Mutations in a minibinder against a DUF4365 domain-containing protein

The target was a DUF4365 domain-containing protein from Silvanigrellales.

Target sequence, possibly a single domain: MEFDDSKWKEKFSEAYIYAITAQAGWKVAKWSVDEGLVDATIDTCIKHEDGLESPYKIDLQLKCTESPTTNNETFISYTLKKDRHIENIKKKTFTDPFYFILFNVPKEKKKWVEHEKDVVDYKTILKYCAYYYEFNPENNNLTSSKTIRFEKKSIFDVNFLDNLIFGFNTYQNYSQYKIKRLMELEKLTTRNLN

Starting binder sequence: SYKVFEKAFKLANRVLKKLRSGNFTEEQKKLIREGQKLLKKQMKVLKELKEKLESGEISPEEFDKYVEEISKILDKREEIFDKLNQ

The predicted pose of the binder on its target:
Amino acid sequence: MEFDDSKWKEKFSEAYIYAITAQAGWKVAKWSVDEGLVDATIDTCIKHEDGLESPYKIDLQLKCTESPTTNNETFISYTLKKDRHIENIKKKTFTDPFYFILFNVPKEKKKWVEHEKDVVDYKTILKYCAYYYEFNPENNNLTSSKTIRFEKKSIFDVNFLDNLIFGFNTYQNYSQYKIKRLMELEKLTTRNLN
Amino acid sequence: SYKVFEKAFKLANRVLKKLRSGNFTEEQKKLIREGQKLLKKQMKVLKELKEKLESGEISPEEFDKYVEEISKILDKREEIFDKLNQ
Repeated sequence: MEFDDSKWKEKFSEAYIYAITAQAGWKVAKWSVDEGLVDATIDTCIKHEDGLESPYKIDLQLKCTESPTTNNETFISYTLKKDRHIENIKKKTFTDPFYFILFNVPKEKKKWVEHEKDVVDYKTILKYCAYYYEFNPENNNLTSSKTIRFEKKSIFDVNFLDNLIFGFNTYQNYSQYKIKRLMELEKLTTRNLN
Repeated sequence: SYKVFEKAFKLANRVLKKLRSGNFTEEQKKLIREGQKLLKKQMKVLKELKEKLESGEISPEEFDKYVEEISKILDKREEIFDKLNQ
């Protein structure tokens, strides 16, 4: 008897996040945040050229599927099932970057993890990968479609995490980033409350 | 320093949460308007700083002056917000 249990796919996607963040030197700060819109927040410290340190955080929503809407060599697609979820995403504050993470795995759980003997040791192989999509109100296509299109080049891996903070080693670049984000947030405190 | 931006983010989120609660007296509305005037001033200073950073025409000393001005505005905004919560 085989159980169709989406919670096991969710657990495997979480294990992938822990594996990638551990290798990249990021922390997983929280799970199940923001009324279920954010499945995890991950963070790291940026070390600036002057020796000072600043935090950098991103919010993740994890989706794990065995049946993507479209899946080819160039992209993989996932269709959101709930209209209210889309509306809640549109209301999200713009304090930290928000990414959708899609993990595509086969139904057969026995295909997810393998162990190989290497000389005198065993090694564990987590199979399959996750793809990322940045939610940006100006650049997302959720206004006319529930479908999120992930580029297959956009792999959620150590290089992705390293690249997120690469340009922020100077205080000028980090300050420009923070000022932009702050101004976007502060517009919400005036525009929506007349 | 980077601490000024962290303070500004914290205050902005606290203000947004408070404004979503919705039911304000006339005295509270006066405080909200005073805070918004200071916010408008802060946004002008932030815009000037951002433009100077983008041009690369800013010394560390000039950057510190902008940070100090923003910090003074934030202190005044926080005083108003504290009164709003009394």

All structures were modeled, and the effects on binding were estimated from them without experimental testing.

The first variant combined the binder mutations Phe5Leu, Leu49Ala and Lys50Leu, and its predicted effect on binding was neutral. The smaller Leu5 and Ala49 only grazed target Ile179, against which their predecessors had packed. Leu50 lay against target Gln176 and Lys180, and binder Glu54 gained a salt bridge to that lysine. Gains may have offset losses, and the starting design remained the incumbent.

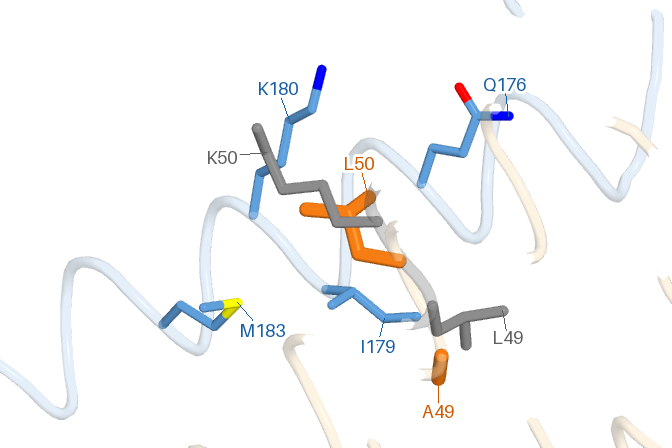
Lys50Leu and Leu49Ala, with old side chains in gray, new ones in orange, and target Gln176, Ile179, Lys180 and Met183 in blue. Each close-up shows one of several predicted models, with close polar atoms joined by dashes; the description keeps to bonds found in a majority of the models.

Predicted binding after Leu16Phe and Leu49Tyr was essentially unchanged. In the binder's first helix, Phe16 kept the contacts with target Leu188 and Thr189 and added Thr93. In the second, Tyr49 met target Ile179 as leucine had. The rings apparently fitted without adding much, and neither was retained.

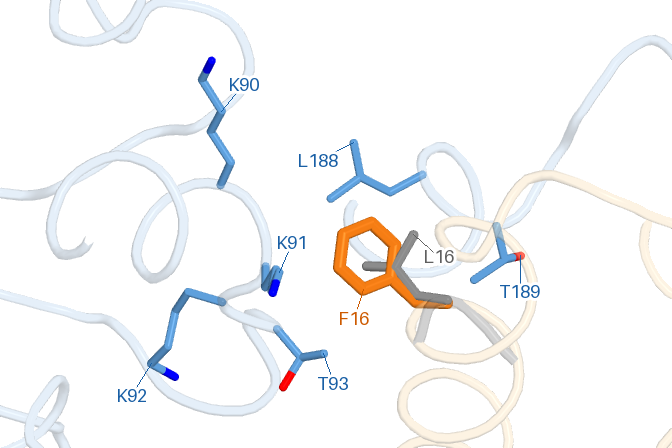
Leu16Phe near target Thr93, Leu188 and Thr189, with the old binder superimposed on the new pose.

The Phe9Tyr, Met43Leu and Leu46Phe variant looked like a much worse binder than the incumbent in the predictions. Phe9 had been surrounded by target Thr95, Lys178, Arg181, Leu182 and Leu185, while Met43 and Leu46 shared target Met183. The variant could not be placed reliably on the target, so no new contacts could explain the loss.

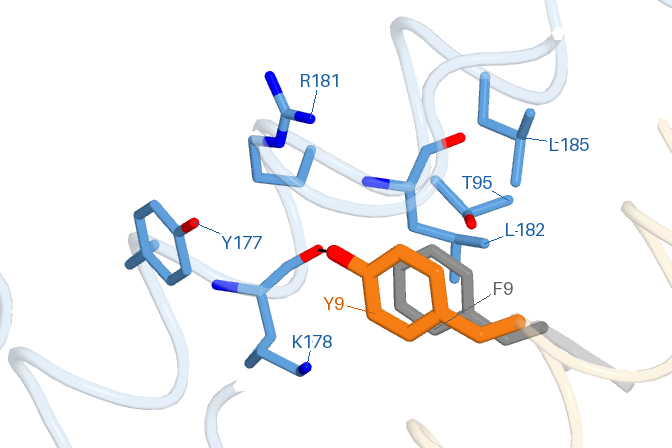
Phe9Tyr with target Thr95, Lys178, Arg181, Leu182 and Leu185.

Ala8Pro, Phe9Trp and Lys50Arg were together predicted to be unfavorable. Pro8 still touched target Leu182, but proline lacks the backbone hydrogen-bond donor that a helix uses. Trp9 lost the contact with target Lys178, and Arg50 placed its positive charge near target Lys180. Any of these could have contributed.

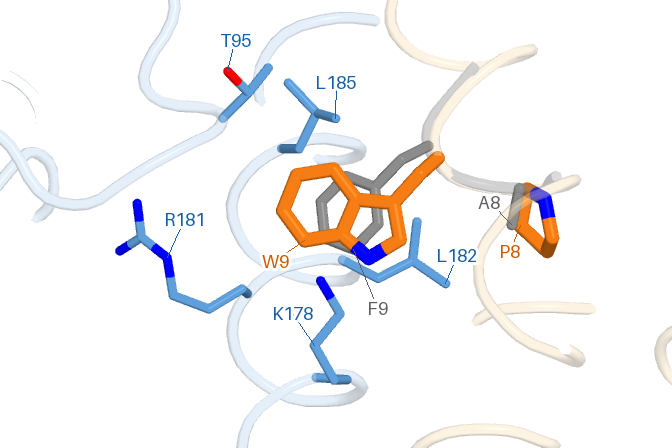
Phe9Trp and Ala8Pro beside target Thr95, Lys178, Arg181, Leu182 and Leu185.

For Asn13Lys with Lys50Leu, the computed effect on binding was favorable. Lys13 packed against target Thr95, which asparagine had only brushed. Leu50 kept target Ile179 and added Gln176 and Lys180, and binder Glu54 again paired with the latter. Removing a positive charge beside a target lysine plausibly helped, although neither mutation was tested alone. Both entered the incumbent.

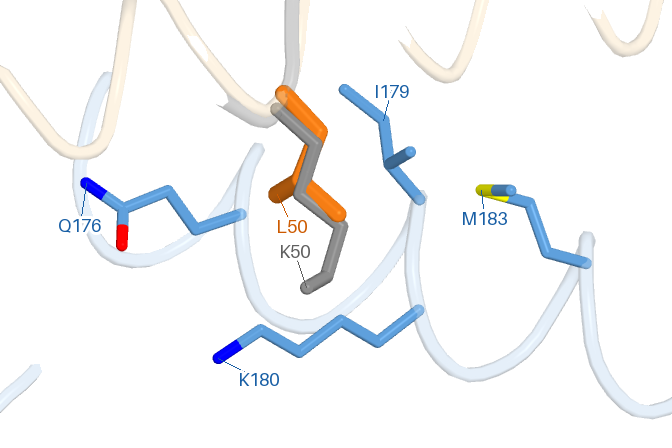
Lys50Leu among target Gln176, Ile179, Lys180 and Met183.

Binding after Leu53Val and Glu54Asp was predicted to be reduced. Val53, in the second helix, still contacted target Gln172 and Gln176. Asp54 formed hydrogen bonds to those residues but lacked the salt bridge to target Lys180, perhaps because it was too short. Both replacements also generally suit helices less well than the originals.

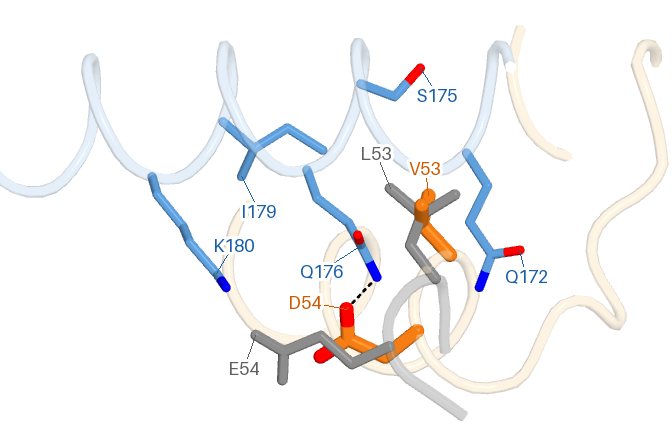
Leu53Val and Glu54Asp near target Gln172, Gln176 and Lys180.

The Ala12Val variant was modeled as a better binder than the incumbent and replaced it. Valine contacted the same target residues as alanine, Leu185 and Glu186, and its two extra methyl groups probably filled the space more completely. Elsewhere, binder Phe5 gained packing against target Ser175 and Lys178, and binder Ser1 gained a backbone hydrogen bond to target Tyr171.

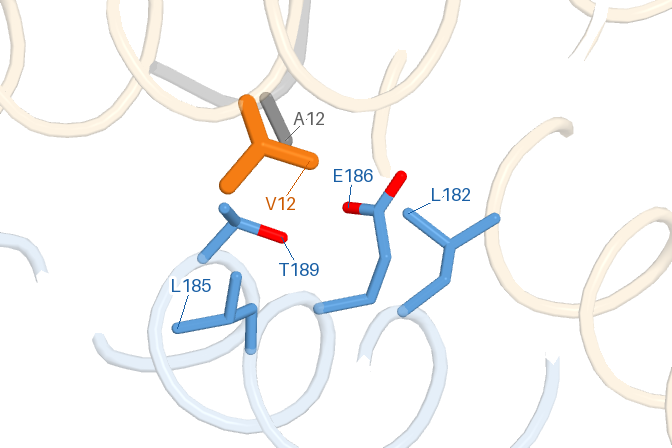
Ala12Val with target Leu182, Leu185, Glu186 and Thr189.

Leu19Ile with Met43Leu was computed to be unfavorable for binding. Ile19, in the first helix, kept target Leu193 but exchanged Thr189 for Asn192. Leu43 retained target Met183 and lost Glu186, suggesting that branched leucine fitted less well than the longer, flexible methionine. Neither mutation was kept.

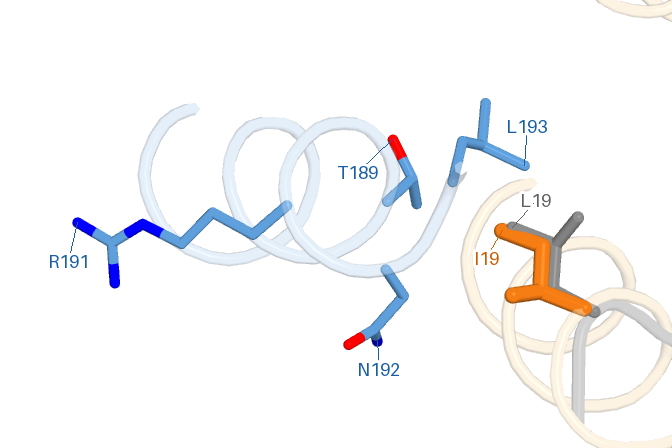
Leu19Ile near target Thr189, Arg191, Asn192 and Leu193.

For Tyr2Phe, Phe9Ile and Leu39Glu, the predicted effect was unfavorable. Phe2 packed against target Tyr171, Tyr174 and Ser175 instead of Pro55. The smaller Ile9 no longer reached target Lys178 or Arg181. Glu39 formed a hydrogen bond to target Thr189 but brought a negative charge close to target Glu186, where leucine had packed. Lost packing and repulsion were both plausible causes.

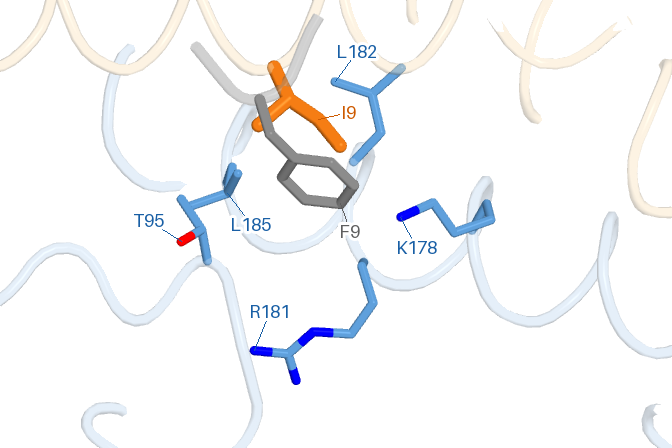
Phe9Ile with target Thr95, Lys178, Arg181, Leu182 and Leu185.

Modeled binding after Tyr2Trp, Gly22Ala and Leu46Ile was sharply reduced. Tyr2 had contacted target Pro55 and Tyr171, Leu46 had covered target Ile179, Leu182 and Met183, and Gly22 had occupied a loop without lasting target contact. No dependable pose emerged, leaving the cause unresolved, though the same had happened in the earlier variant that replaced Leu46.

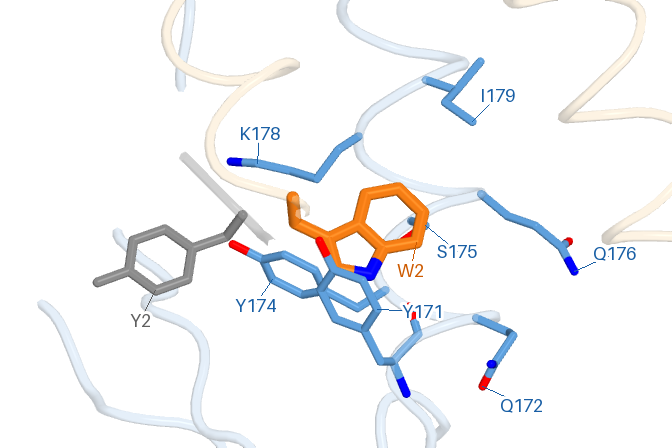
Tyr2Trp near target Tyr171, Tyr174 and Ser175, with the variant superimposed on the earlier design's pose.

The Ile32Leu and Met43Leu variant looked, as modeled, like a far worse binder than the incumbent. Leu43 held neither of methionine's contacts with target Met183 and Glu186, and position 32, previously without a stable partner, only skimmed target Leu193. The binder shifted, and its first two residues lost their hydrogen bonds to target Tyr171.

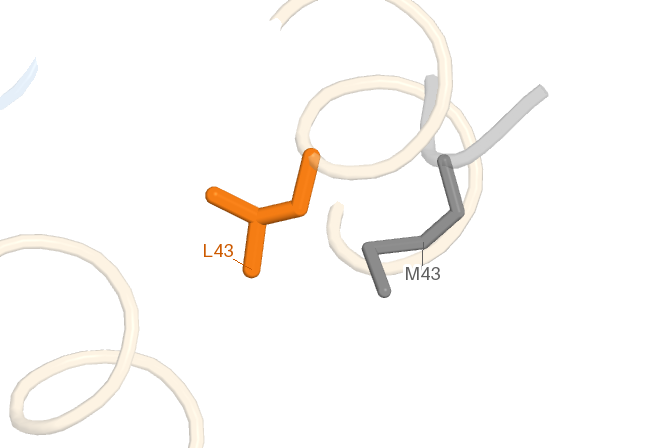
Met43Leu, with the old binder superimposed on the new pose and no target residue near enough to draw.

Tyr2Trp, Met43Gln and Leu53Ala were predicted to be strongly unfavorable. Trp2 lay against target Lys178 rather than Pro55 and Tyr171. The polar Gln43 touched target Met183 and hydrogen-bonded to its backbone, but lost Glu186. Ala53 kept a backbone hydrogen bond to target Gln176 without leucine's packing there or at Gln172. New polar contacts apparently did not compensate for the lost packing.

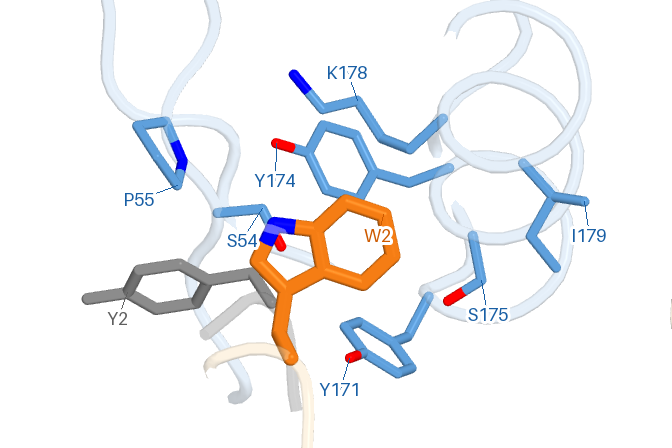
Tyr2Trp with target Pro55, Tyr171, Tyr174 and Lys178.

For Leu16Val, Phe63Tyr and Arg77Phe, the computed effect was also strongly unfavorable. Val16 kept target Thr93 and Thr189 but lost Leu188. In the third helix, Tyr63 gained a hydrogen bond to target Tyr171 while losing Ser175. Phe77 made no lasting contact where arginine had formed a salt bridge with target Glu186, a likely cost that this variant did not isolate.

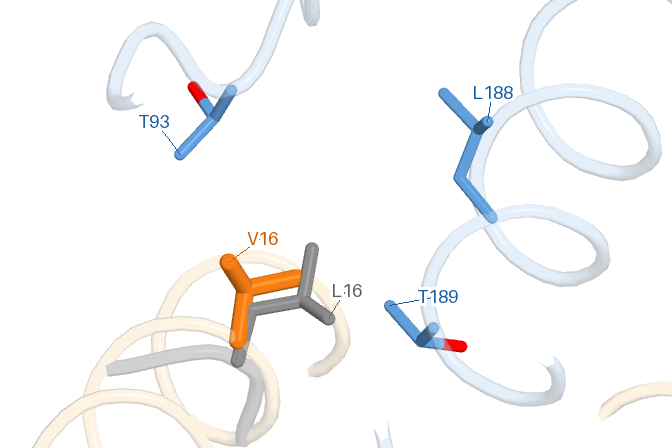
Leu16Val beside target Thr93, Leu188 and Thr189.

Predicted binding after Lys3Glu alone was reduced. Neither residue at this loop position contacted the target consistently, so direct contacts did not explain the result. Nearby, binder Glu6 gained a salt bridge to target Lys178, while binder Ser1 and Phe5 lost target Tyr171 and Ser175, respectively. The charge reversal may have repositioned the binder's N-terminus.

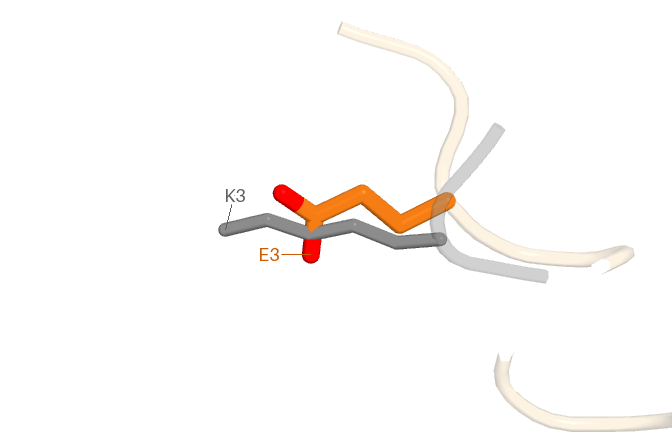
Lys3Glu, with no target residue close enough to be shown.

The Phe5Ile and Ala8Met variant was predicted to bind much worse than the incumbent. Phe5 had spanned target Ser175, Lys178 and Ile179, whereas Ile5 reached only the last. Met8, despite its bulk, touched only target Leu182, as alanine had. Loss of the ring, crowding at position 8, or both could have been responsible.

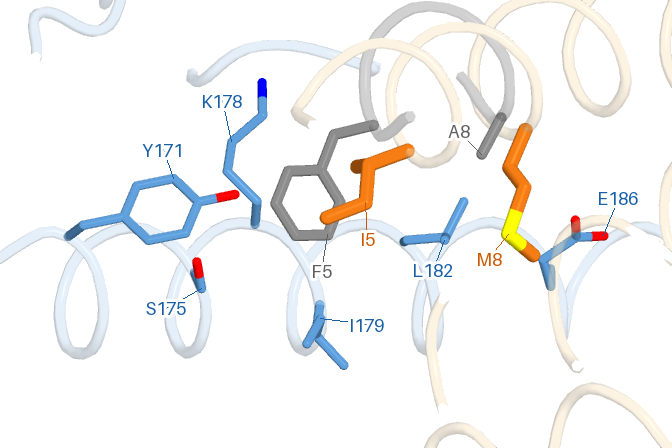
Phe5Ile and Ala8Met near target Ser175, Lys178, Ile179 and Leu182.

Phe5Trp, Leu16Ala and Leu19Ile were together computed to be favorable and were carried forward. Trp5 kept phenylalanine's packing partners, added target Leu182, and formed hydrogen bonds to target Tyr171 and Ser175. Ala16 retained only target Thr93, and Ile19 only target Leu193. Because those two positions lost contacts, tryptophan's larger ring and NH donor were the likeliest source of the gain, although Phe5Trp was not tested alone.

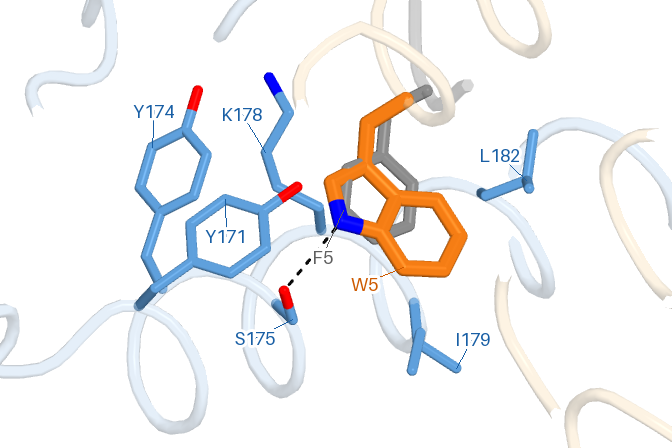
Phe5Trp among target Tyr171, Ser175, Lys178, Ile179 and Leu182.

This variant was the best overall, carrying Phe5Trp, Ala12Val, Asn13Lys, Leu16Ala, Leu19Ile and Lys50Leu. It was predicted to bind far better than the starting design, and its interface was modeled with confidence.

Final binder sequence: SYKVWEKAFKLVKRVAKKIRSGNFTEEQKKLIREGQKLLKKQMKVLKELLEKLESGEISPEEFDKYVEEISKILDKREEIFDKLNQ

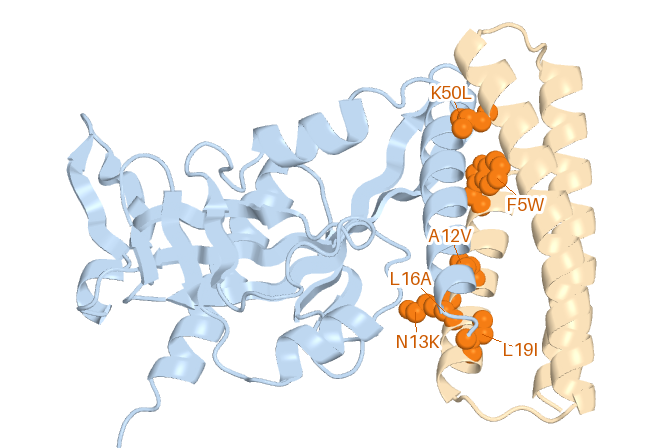
The final complex, with the target in pale blue, the binder in pale orange and side chains that differ from the start as orange spheres.

Overall, the predictions favored a largely hydrophobic binder face along the target's helical stretch from Tyr171 to Thr190. On the binder's first helix, this meant a large aromatic at position 5, tryptophan in the best design, with alanine at 8, phenylalanine at 9 and valine at 12. Only Ala12Val was shown to help on its own. On the second helix, the favored set was Leu39, Met43, Leu46, Leu50 and Leu53, joined by Phe63 from the third. Around this face, binder Lys13 packed against target Thr95, and binder Glu54 and Arg77 supplied opposite charges to target Lys180 and Glu186. Binder positions 16 and 49 appeared more tolerant, accepting both alanine and an aromatic residue in some combinations.

The predictions disfavored every variant that replaced binder Tyr2, Phe9, Met43, Leu46 or Leu53, even conservatively, although these mutations always came with others. With the same caveat, they argued against proline in the first helix, a smaller side chain at position 5, breaking either salt bridge, and placing like charges beside target Lys180 or Glu186. They also favored lysine over glutamate at binder position 3, despite its lack of a steady target contact.